Q: The target is 2-amino-4-hydroxy-6-hydroxymethyldihydropteridine pyrophosphokinase from an unclassified Bacteroides, possibly one domain of it: MHSCFICIGSNTYSEKNMELARKELQRFFPDIVFGKEVETKPLLFRKNLTPFHNQTGRFHSSQSSEEIKRTCKQIERQAGRMPEDKSKEIVKLDIDLVQYDDFILKPEDMQRPYMKG

The starting binder is a nanobody: EVQLVESGGGLVQAGGSLRLSCAASGSISSIMAMGWYRQAPGKQRVVVASILGDGSTYYSNSVKGRFTISRDNAKNTVYLQMNSLKPEDTAVYYCWLYASGRRFYWGQGTQVTVSS

Predicted starting complex, target first:
């Protein structure tokens, strides 16, 4: 069993979309434990200043990180993500697998090219 | 723009302690997770400790009971108290941060060297 940590965020229809995320994540990962939902100011957004609703989730799974990411993307699509949303800074639903056991799964080299030690 | 600045590294004898600090510049009210990872020469980077927005903490098995992560939200700063240090803890320690909108950052790292 692998320890999995996810981050959930929405700045559009957030009550509906956060509820969708919780229900679907519970269905796929029955042992999931959610942190408190919080409202935050968007970081580095300029076109859409609508606050985010954020929540973390923790669960265990025997699945690979790739299988878990596919499930997260499937749930995101249920919220109706459109290609143009990004340029309008509309985030209907983001679900990211950010940690899988002792590994950080988000791109780690974008800001610091000399980080390869 | 977000910058992470680590401090507190250095050389210490085995059994000693160090406290690492990582300050995030800018207005960062959207932080969902912060933490530390380390990379020893020729090794894969691995998570050391994490702290989530709800205050939940996580430790790798190799440091559990010896290291404590904490966060000062007013200063957007995360700390790693490292006690009972071992030569195996020798690595470059990097602070990392995840914020809403799929924003992930990490710093330049701080060297920790534990002599036997």
């Amino acid at each position: 069993m692998h320890s999995c940590f996810i981050c959930i965020g929405s700045n559009t229809y957030s009550e509906k979309n956060m509820e969708l995320a919780r229900k679907e994540l519970q269905r796929f990962f029955p042992d999931i434990v959610f942190g408190k939902e919080v409202e935050t100011k968007p970081l580095l957004f300029r076109k859409n200043l609508t606050p985010f609703h954020n929540q973390t989730g923790r669960f265990h799974s025997s699945q690979s990180s790739e299988e878990i990411k596919r499930t997260c993307k499937q749930i995101e699509r249920q919220a109706g993500r459109m290609p143009e949303d990004k340029s309008k800074e509309i985030v209907k639903l983001d679900i990211d697998l950010v940690q899988y056991d002792d590994f950080i799964l988000k791109p780690e080299d974008m800001q610091r090219p000399y980080m390869k030690g | 723009e977000v910058q992470l600045v680590e401090s507190g590294g250095g050389l210490v004898q085995a059994g000693g302690s160090l406290r690492l600090s990582c300050a995030a510049s800018g207005s960062i009210s959207s932080i969902m997770a912060m933490g530390w990872y380390r990379q020893a020469p020729g090794k894969q980077r691995v998570v050391v400790a994490s702290i989530l927005g709800d205050g939940s903490t996580y430790y790798s098995n190799s440091v559990k009971g010896r290291f404590t992560i904490s966060r000062d939200n007013a200063k957007n700063t995360v700390y790693l108290q490292m006690n009972s240090l071992k030569p195996e803890d020798t690595a470059v320690y990097y602070c990392w941060l995840y914020a809403s909108g799929r924003r992930f950052y990490w710093g330049q790292g701080t060297q920790v060297t534990v002599s036997s």

Where do they meet?

A: The nanobody covers target strands bearing Phe5, Cys7, Asp96 and Val98, and reaches the loops around Leu43 and Ile104. Numbering runs sequentially along each chain, without an antibody scheme. All structures and outcomes here are computed, not measured. Each step mutates the baseline, the best nanobody so far.

Q: Does Ser100Glu, in CDR3, damage binding?

A: It does; predicted binding suffers. Serine rests against target Phe52, whereas the glutamate variant has no reliable pose. A longer, charged side chain may fit poorly beside that ring.

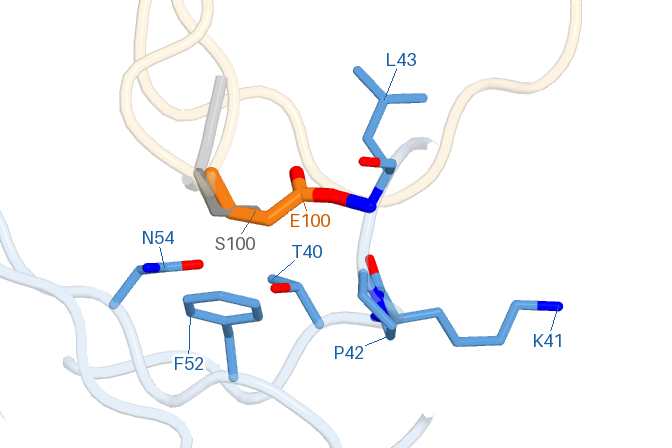
Ser100Glu near target Phe52 and Asn54, with the old side chain gray, the new one orange and target residues blue. Only one of the repeated predictions is pictured each time, with dashes for its possible hydrogen bonds; the text follows the consensus of the predictions, so the two can differ.

Q: Is binding enhanced by Ser100Gly?

A: No, it is predicted to diminish. The side chain that meets target Phe52 is gone, and the placement becomes uncertain. Glycine may also loosen the loop.

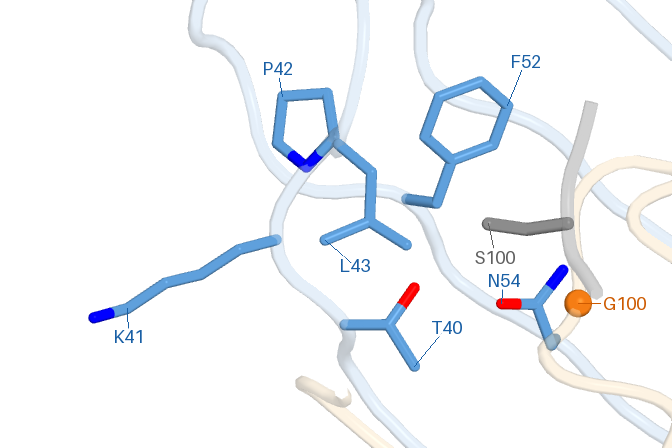
Ser100Gly near target Phe52 and Asn54.

Q: If we make Met32Asn in CDR1, do we lose affinity?

A: Yes, predicted affinity falls sharply. Methionine lies against target Cys7 and Asn54, and no dependable pose emerges without it. Short, polar asparagine probably cannot replace that hydrophobic packing.

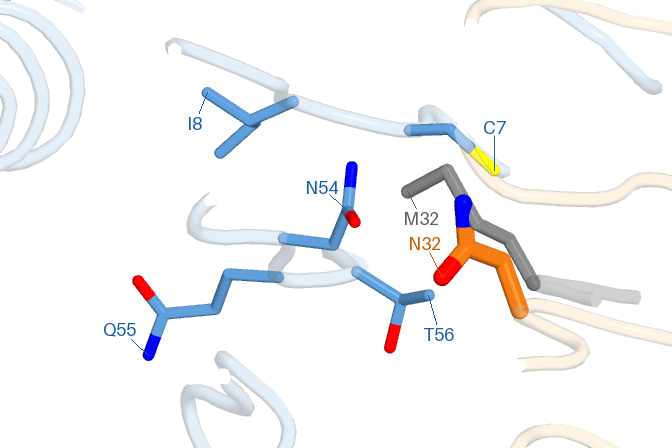
Met32Asn near target Cys7 and Asn54.

Q: Could Tyr98Met, in CDR3, weaken the interaction?

A: Yes, the model says it does. Tyrosine contacts target Cys7, Asp96 and Val98 and hydrogen-bonds to Asp96. Methionine has neither ring nor hydroxyl, which may explain why the variant's position is unresolved.

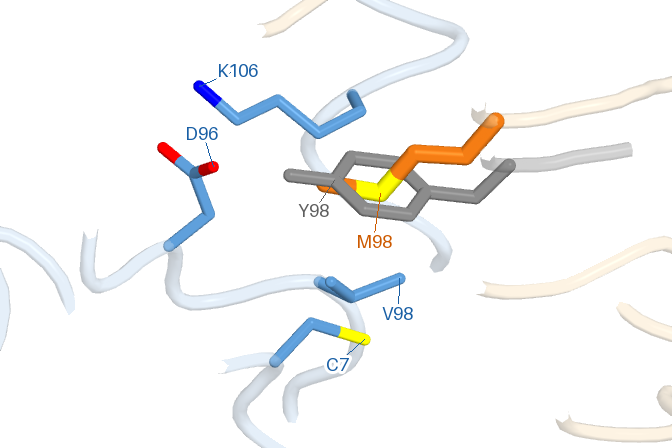
Tyr98Met near target Cys7, Asp96 and Val98.

Q: Does Leu52Arg, in CDR2, outperform the baseline?

A: No, it is predicted to bind far worse. Leucine leans on target Arg58, so arginine would plausibly bring like charges together, though there is no trustworthy pose to confirm it.

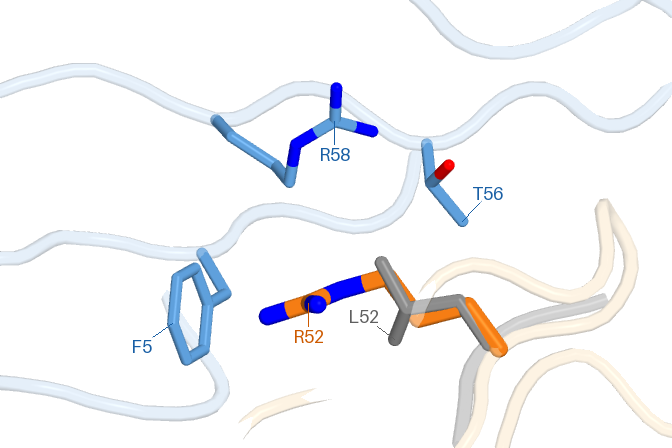
Leu52Arg, laid onto the earlier design's pose, near target Phe5 and Arg58.

Q: Tag Arg102Tyr, in CDR3: better, worse or tie?

A: Worse in the predictions, by a wide margin. Arginine forms salt bridges with target Glu76, Asp94 and Asp96, despite nearby Arg81. Neutral tyrosine cannot pair with those charges, and the variant finds no convincing pose.

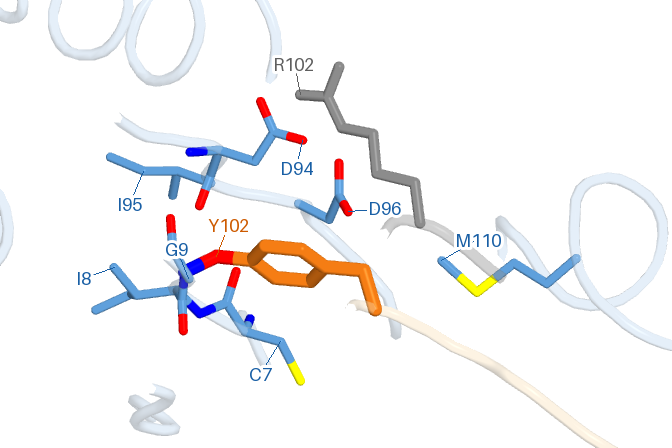
Arg102Tyr near target Asp94 and Asp96.

Q: Assess whether Ser56Trp, in CDR2, damages binding.

A: It doesn't; predicted binding improves. Serine touches and hydrogen-bonds to target Arg58. Tryptophan gives up that bond but lies against both Arg58 and Phe5, while binder Leu52 loses its Arg58 contact. The broad ring likely suits these aromatic and cationic neighbours. Trp56 joins the baseline.

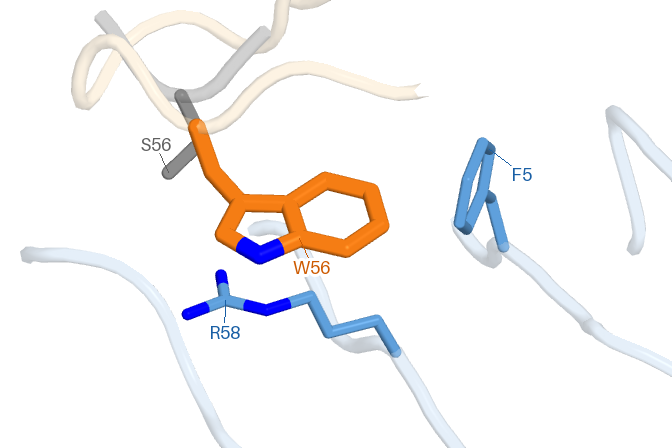
Ser56Trp near target Phe5 and Arg58.

Q: Is binding enhanced by Arg102His?

A: No, the computed binding is weaker. In this baseline, arginine pairs with target Glu76, Asp94, Asp96 and Asp109, contacts Pro107 and makes a backbone hydrogen bond with Gln111. Histidine only touches Asp94 and Asp96, hydrogen-bonding to the latter. Being shorter and mostly neutral, it probably serves this acidic cluster poorly.

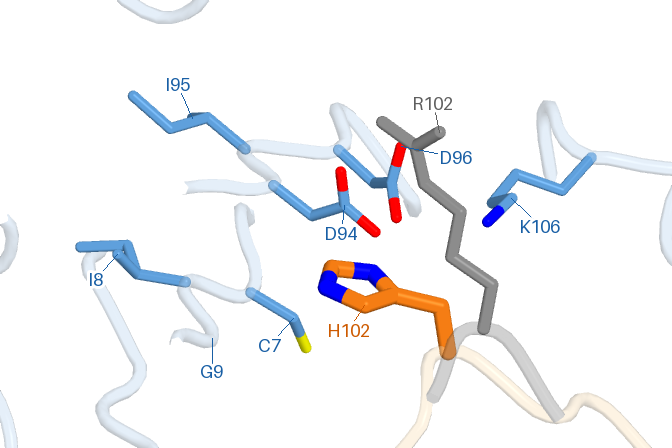
Arg102His near target Asp94 and Asp96.

Q: Do we lose affinity with Ser50Asn, in CDR2?

A: Yes, predicted affinity falls. Both residues hydrogen-bond to target Gln99, and binder Tyr58 even gains a contact with Gln99, so the contacts leave the loss unexplained.

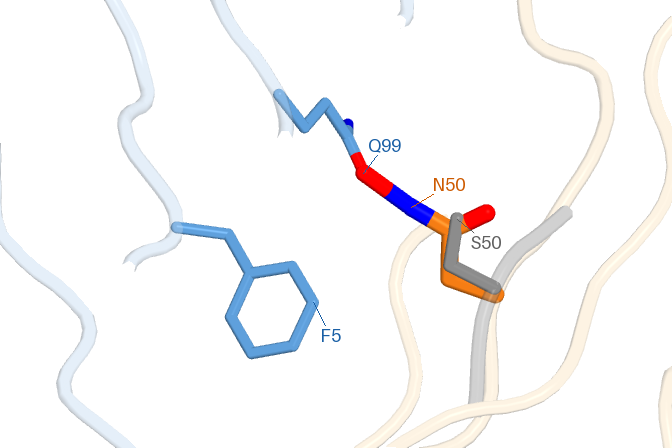
Ser50Asn near target Phe5 and Gln99.

Q: Could Ser100Ala weaken the interaction?

A: Unlikely; it is expected to stay similar. Alanine meets target Asn54 where serine met Phe52. Given the glutamate and glycine results, a small side chain seems to suffice, with or without a hydroxyl. The baseline keeps serine.

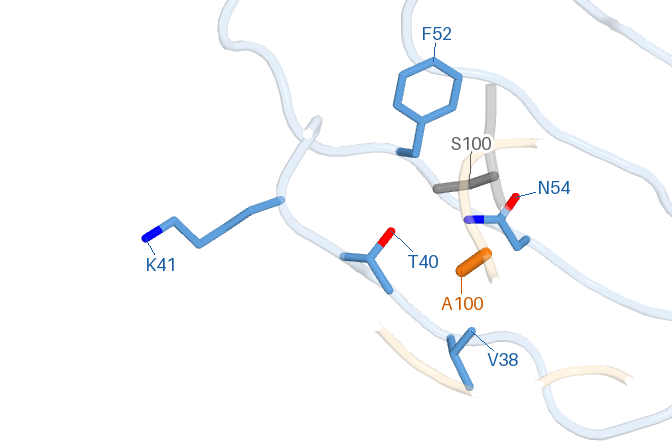
Ser100Ala near target Phe52 and Asn54.

Q: Does Ser50Ala outperform the baseline?

A: No, it underperforms in the model. Alanine loses the hydrogen bond to target Gln99 and holds no lasting contact. Binder Trp56 and Tyr58 leave target Phe5, and binder Phe104 leaves Met110. New contacts from binder Ala33 to Phe5 and Tyr58 to Gln99 apparently don't compensate.

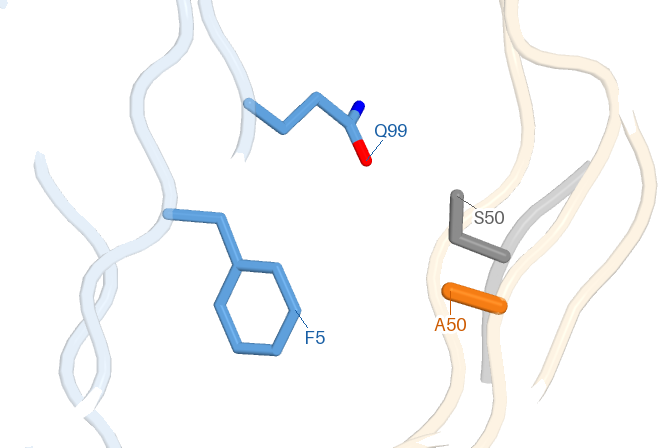
Ser50Ala near target Phe5 and Gln99.

Q: Is Tyr58Asp, in CDR2, better, worse or a tie?

A: Worse, as predicted binding goes. Tyrosine rests on target Phe5 and hydrogen-bonds to Asp102, while aspartate merely grazes Gln99. Binder Phe104 also loses target Met110. The ring's packing is probably missed, and a negative charge may be unwelcome near Asp102.

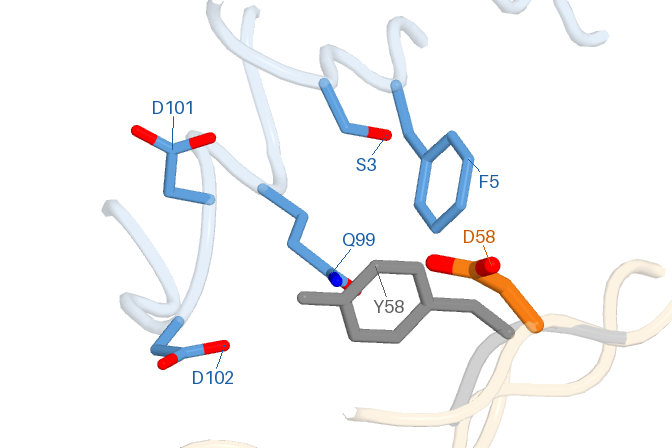
Tyr58Asp near target Phe5, Gln99 and Asp102.

Q: Does Ser50Gln damage binding?

A: It does; predicted binding suffers badly. Serine's bond to target Gln99 gives way to an uncertain pose. With asparagine and alanine also losing, the position seems to need a side chain both small and polar.

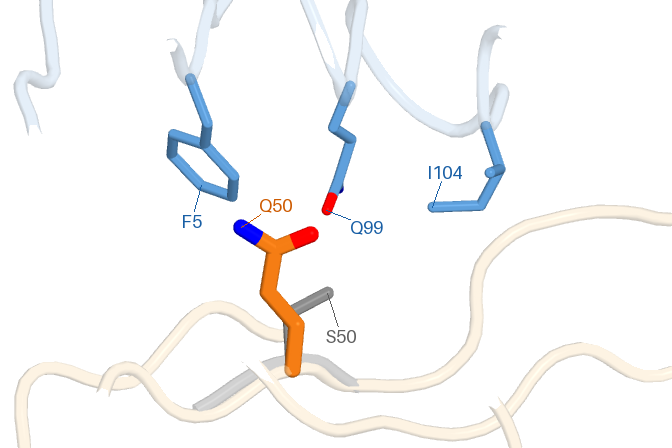
Ser50Gln, laid onto the earlier design's pose, near target Phe5 and Gln99.

Q: Is binding enhanced by Met32Phe?

A: No, it is modelled as diminished. Both side chains contact target Cys7, Asn54 and Thr56. Binder Tyr58 gains target Gln99 and binder Ser100 hydrogen-bonds to the Lys41 backbone, but binder Trp56 loses Phe5. The rigid ring may fit less well than flexible methionine, though the contacts don't settle it.

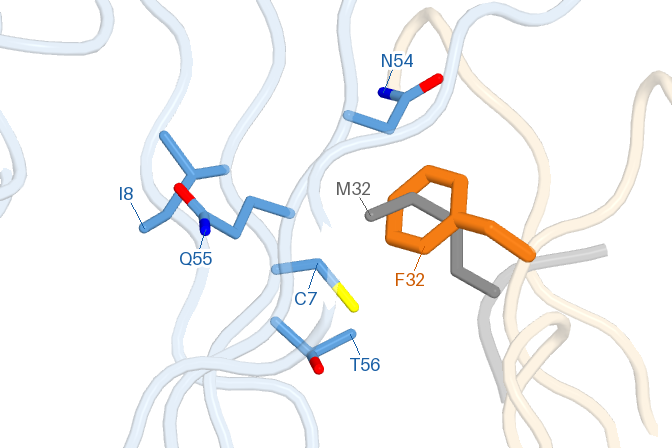
Met32Phe near target Cys7, Asn54 and Thr56.

Q: If we make Ile28Pro in CDR1, do we lose affinity?

A: No, predicted affinity is kept. Isoleucine only brushes target Leu43 and proline makes no consistent contact, so little seems at stake. The baseline is unchanged.

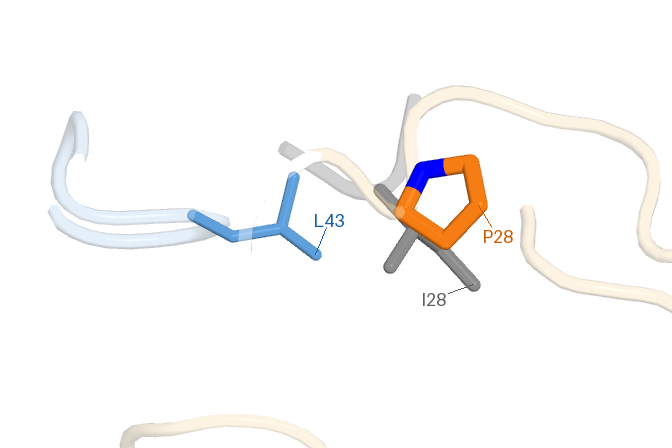
Ile28Pro near target Leu43.

Q: Could Gly101Pro, in CDR3, weaken the interaction?

A: Unlikely; it is predicted to strengthen it. Glycine skims target Phe45 and Phe52, whereas proline nestles against both and Leu43. Binder Ser100 also gains a hydrogen bond to target Asn54. The ring likely fills a hydrophobic hollow and may stiffen the loop. Pro101 is carried forward.

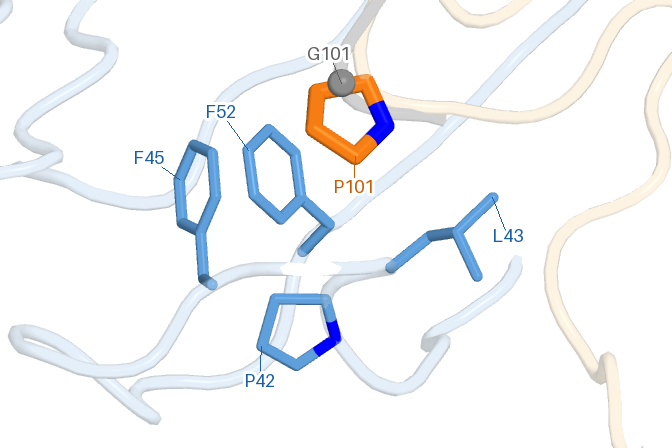
Gly101Pro near target Leu43, Phe45 and Phe52.

Q: Does Ala33Ile, in CDR1, outperform the baseline?

A: Yes, it does in the predictions. Alanine has no stable contact, but isoleucine reaches target Cys7 and Val98. Binder Trp96 and Phe104 also gain Val98, and Phe104 gains Pro107. Fuller hydrophobic packing seems to outweigh a lost salt bridge between binder Asp54 and target Arg58. Ile33 enters the baseline.

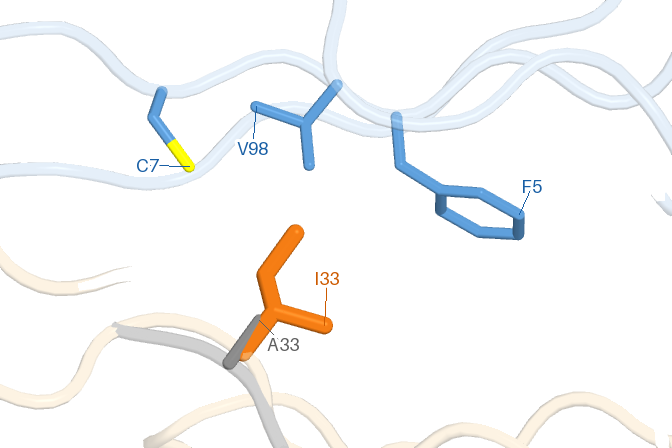
Ala33Ile near target Cys7 and Val98.

Q: Tag Arg102His on this baseline: better, worse or tie?

A: Worse, by prediction. Histidine hydrogen-bonds to target Asp94 and Asp96 and touches Asp94, but arginine's salt bridges to those residues, Glu76 and Asp109 vanish. Hydrogen bonds again seem a poor substitute for charge, so Arg102 stays.

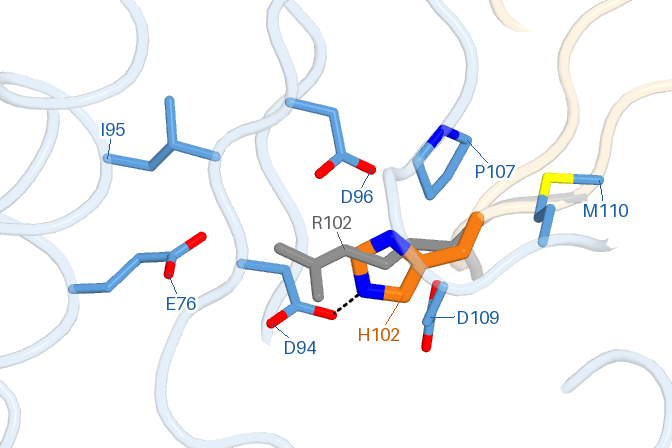
Arg102His near target Glu76, Asp94, Asp96 and Asp109.

Q: Which design is best overall?

A: The one combining Ser56Trp, Gly101Pro and Ala33Ile, predicted to bind far better than the start, with a confidently modelled interface: EVQLVESGGGLVQAGGSLRLSCAASGSISSIMIMGWYRQAPGKQRVVVASILGDGWTYYSNSVKGRFTISRDNAKNTVYLQMNSLKPEDTAVYYCWLYASPRRFYWGQGTQVTVSS

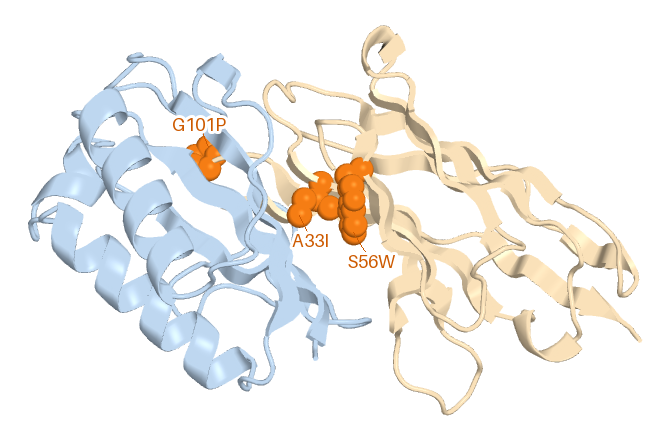
The whole final complex, with the target pale blue, the binder pale orange and side chains that differ from the start as orange spheres.

Q: What does this target want from a binder?

A: The predictions favor hydrophobic packing alongside well-placed polar groups. Binder Met32, Ile33 and Tyr98 cover the strand surface around target Cys7 and Val98, with Tyr98 also hydrogen-bonding to Asp96. Pro101 suits the hollow of target Leu43, Phe45 and Phe52. Aromatics suit binder positions 56 and 58, which end up against target Arg58 and Phe5, respectively. Binder Arg102 supplies a long, positive side chain for the acidic cluster, and Ser50 a small hydrogen-bonding partner for target Gln99. Position 100 does best with serine or alanine.

The predictions disfavor histidine or tyrosine at binder position 102, arginine at 52 near target Arg58, and acids at 58 or 100. They also argue against glycine at 100, methionine at 98, asparagine or phenylalanine at 32, and enlarging Ser50 or removing its hydroxyl.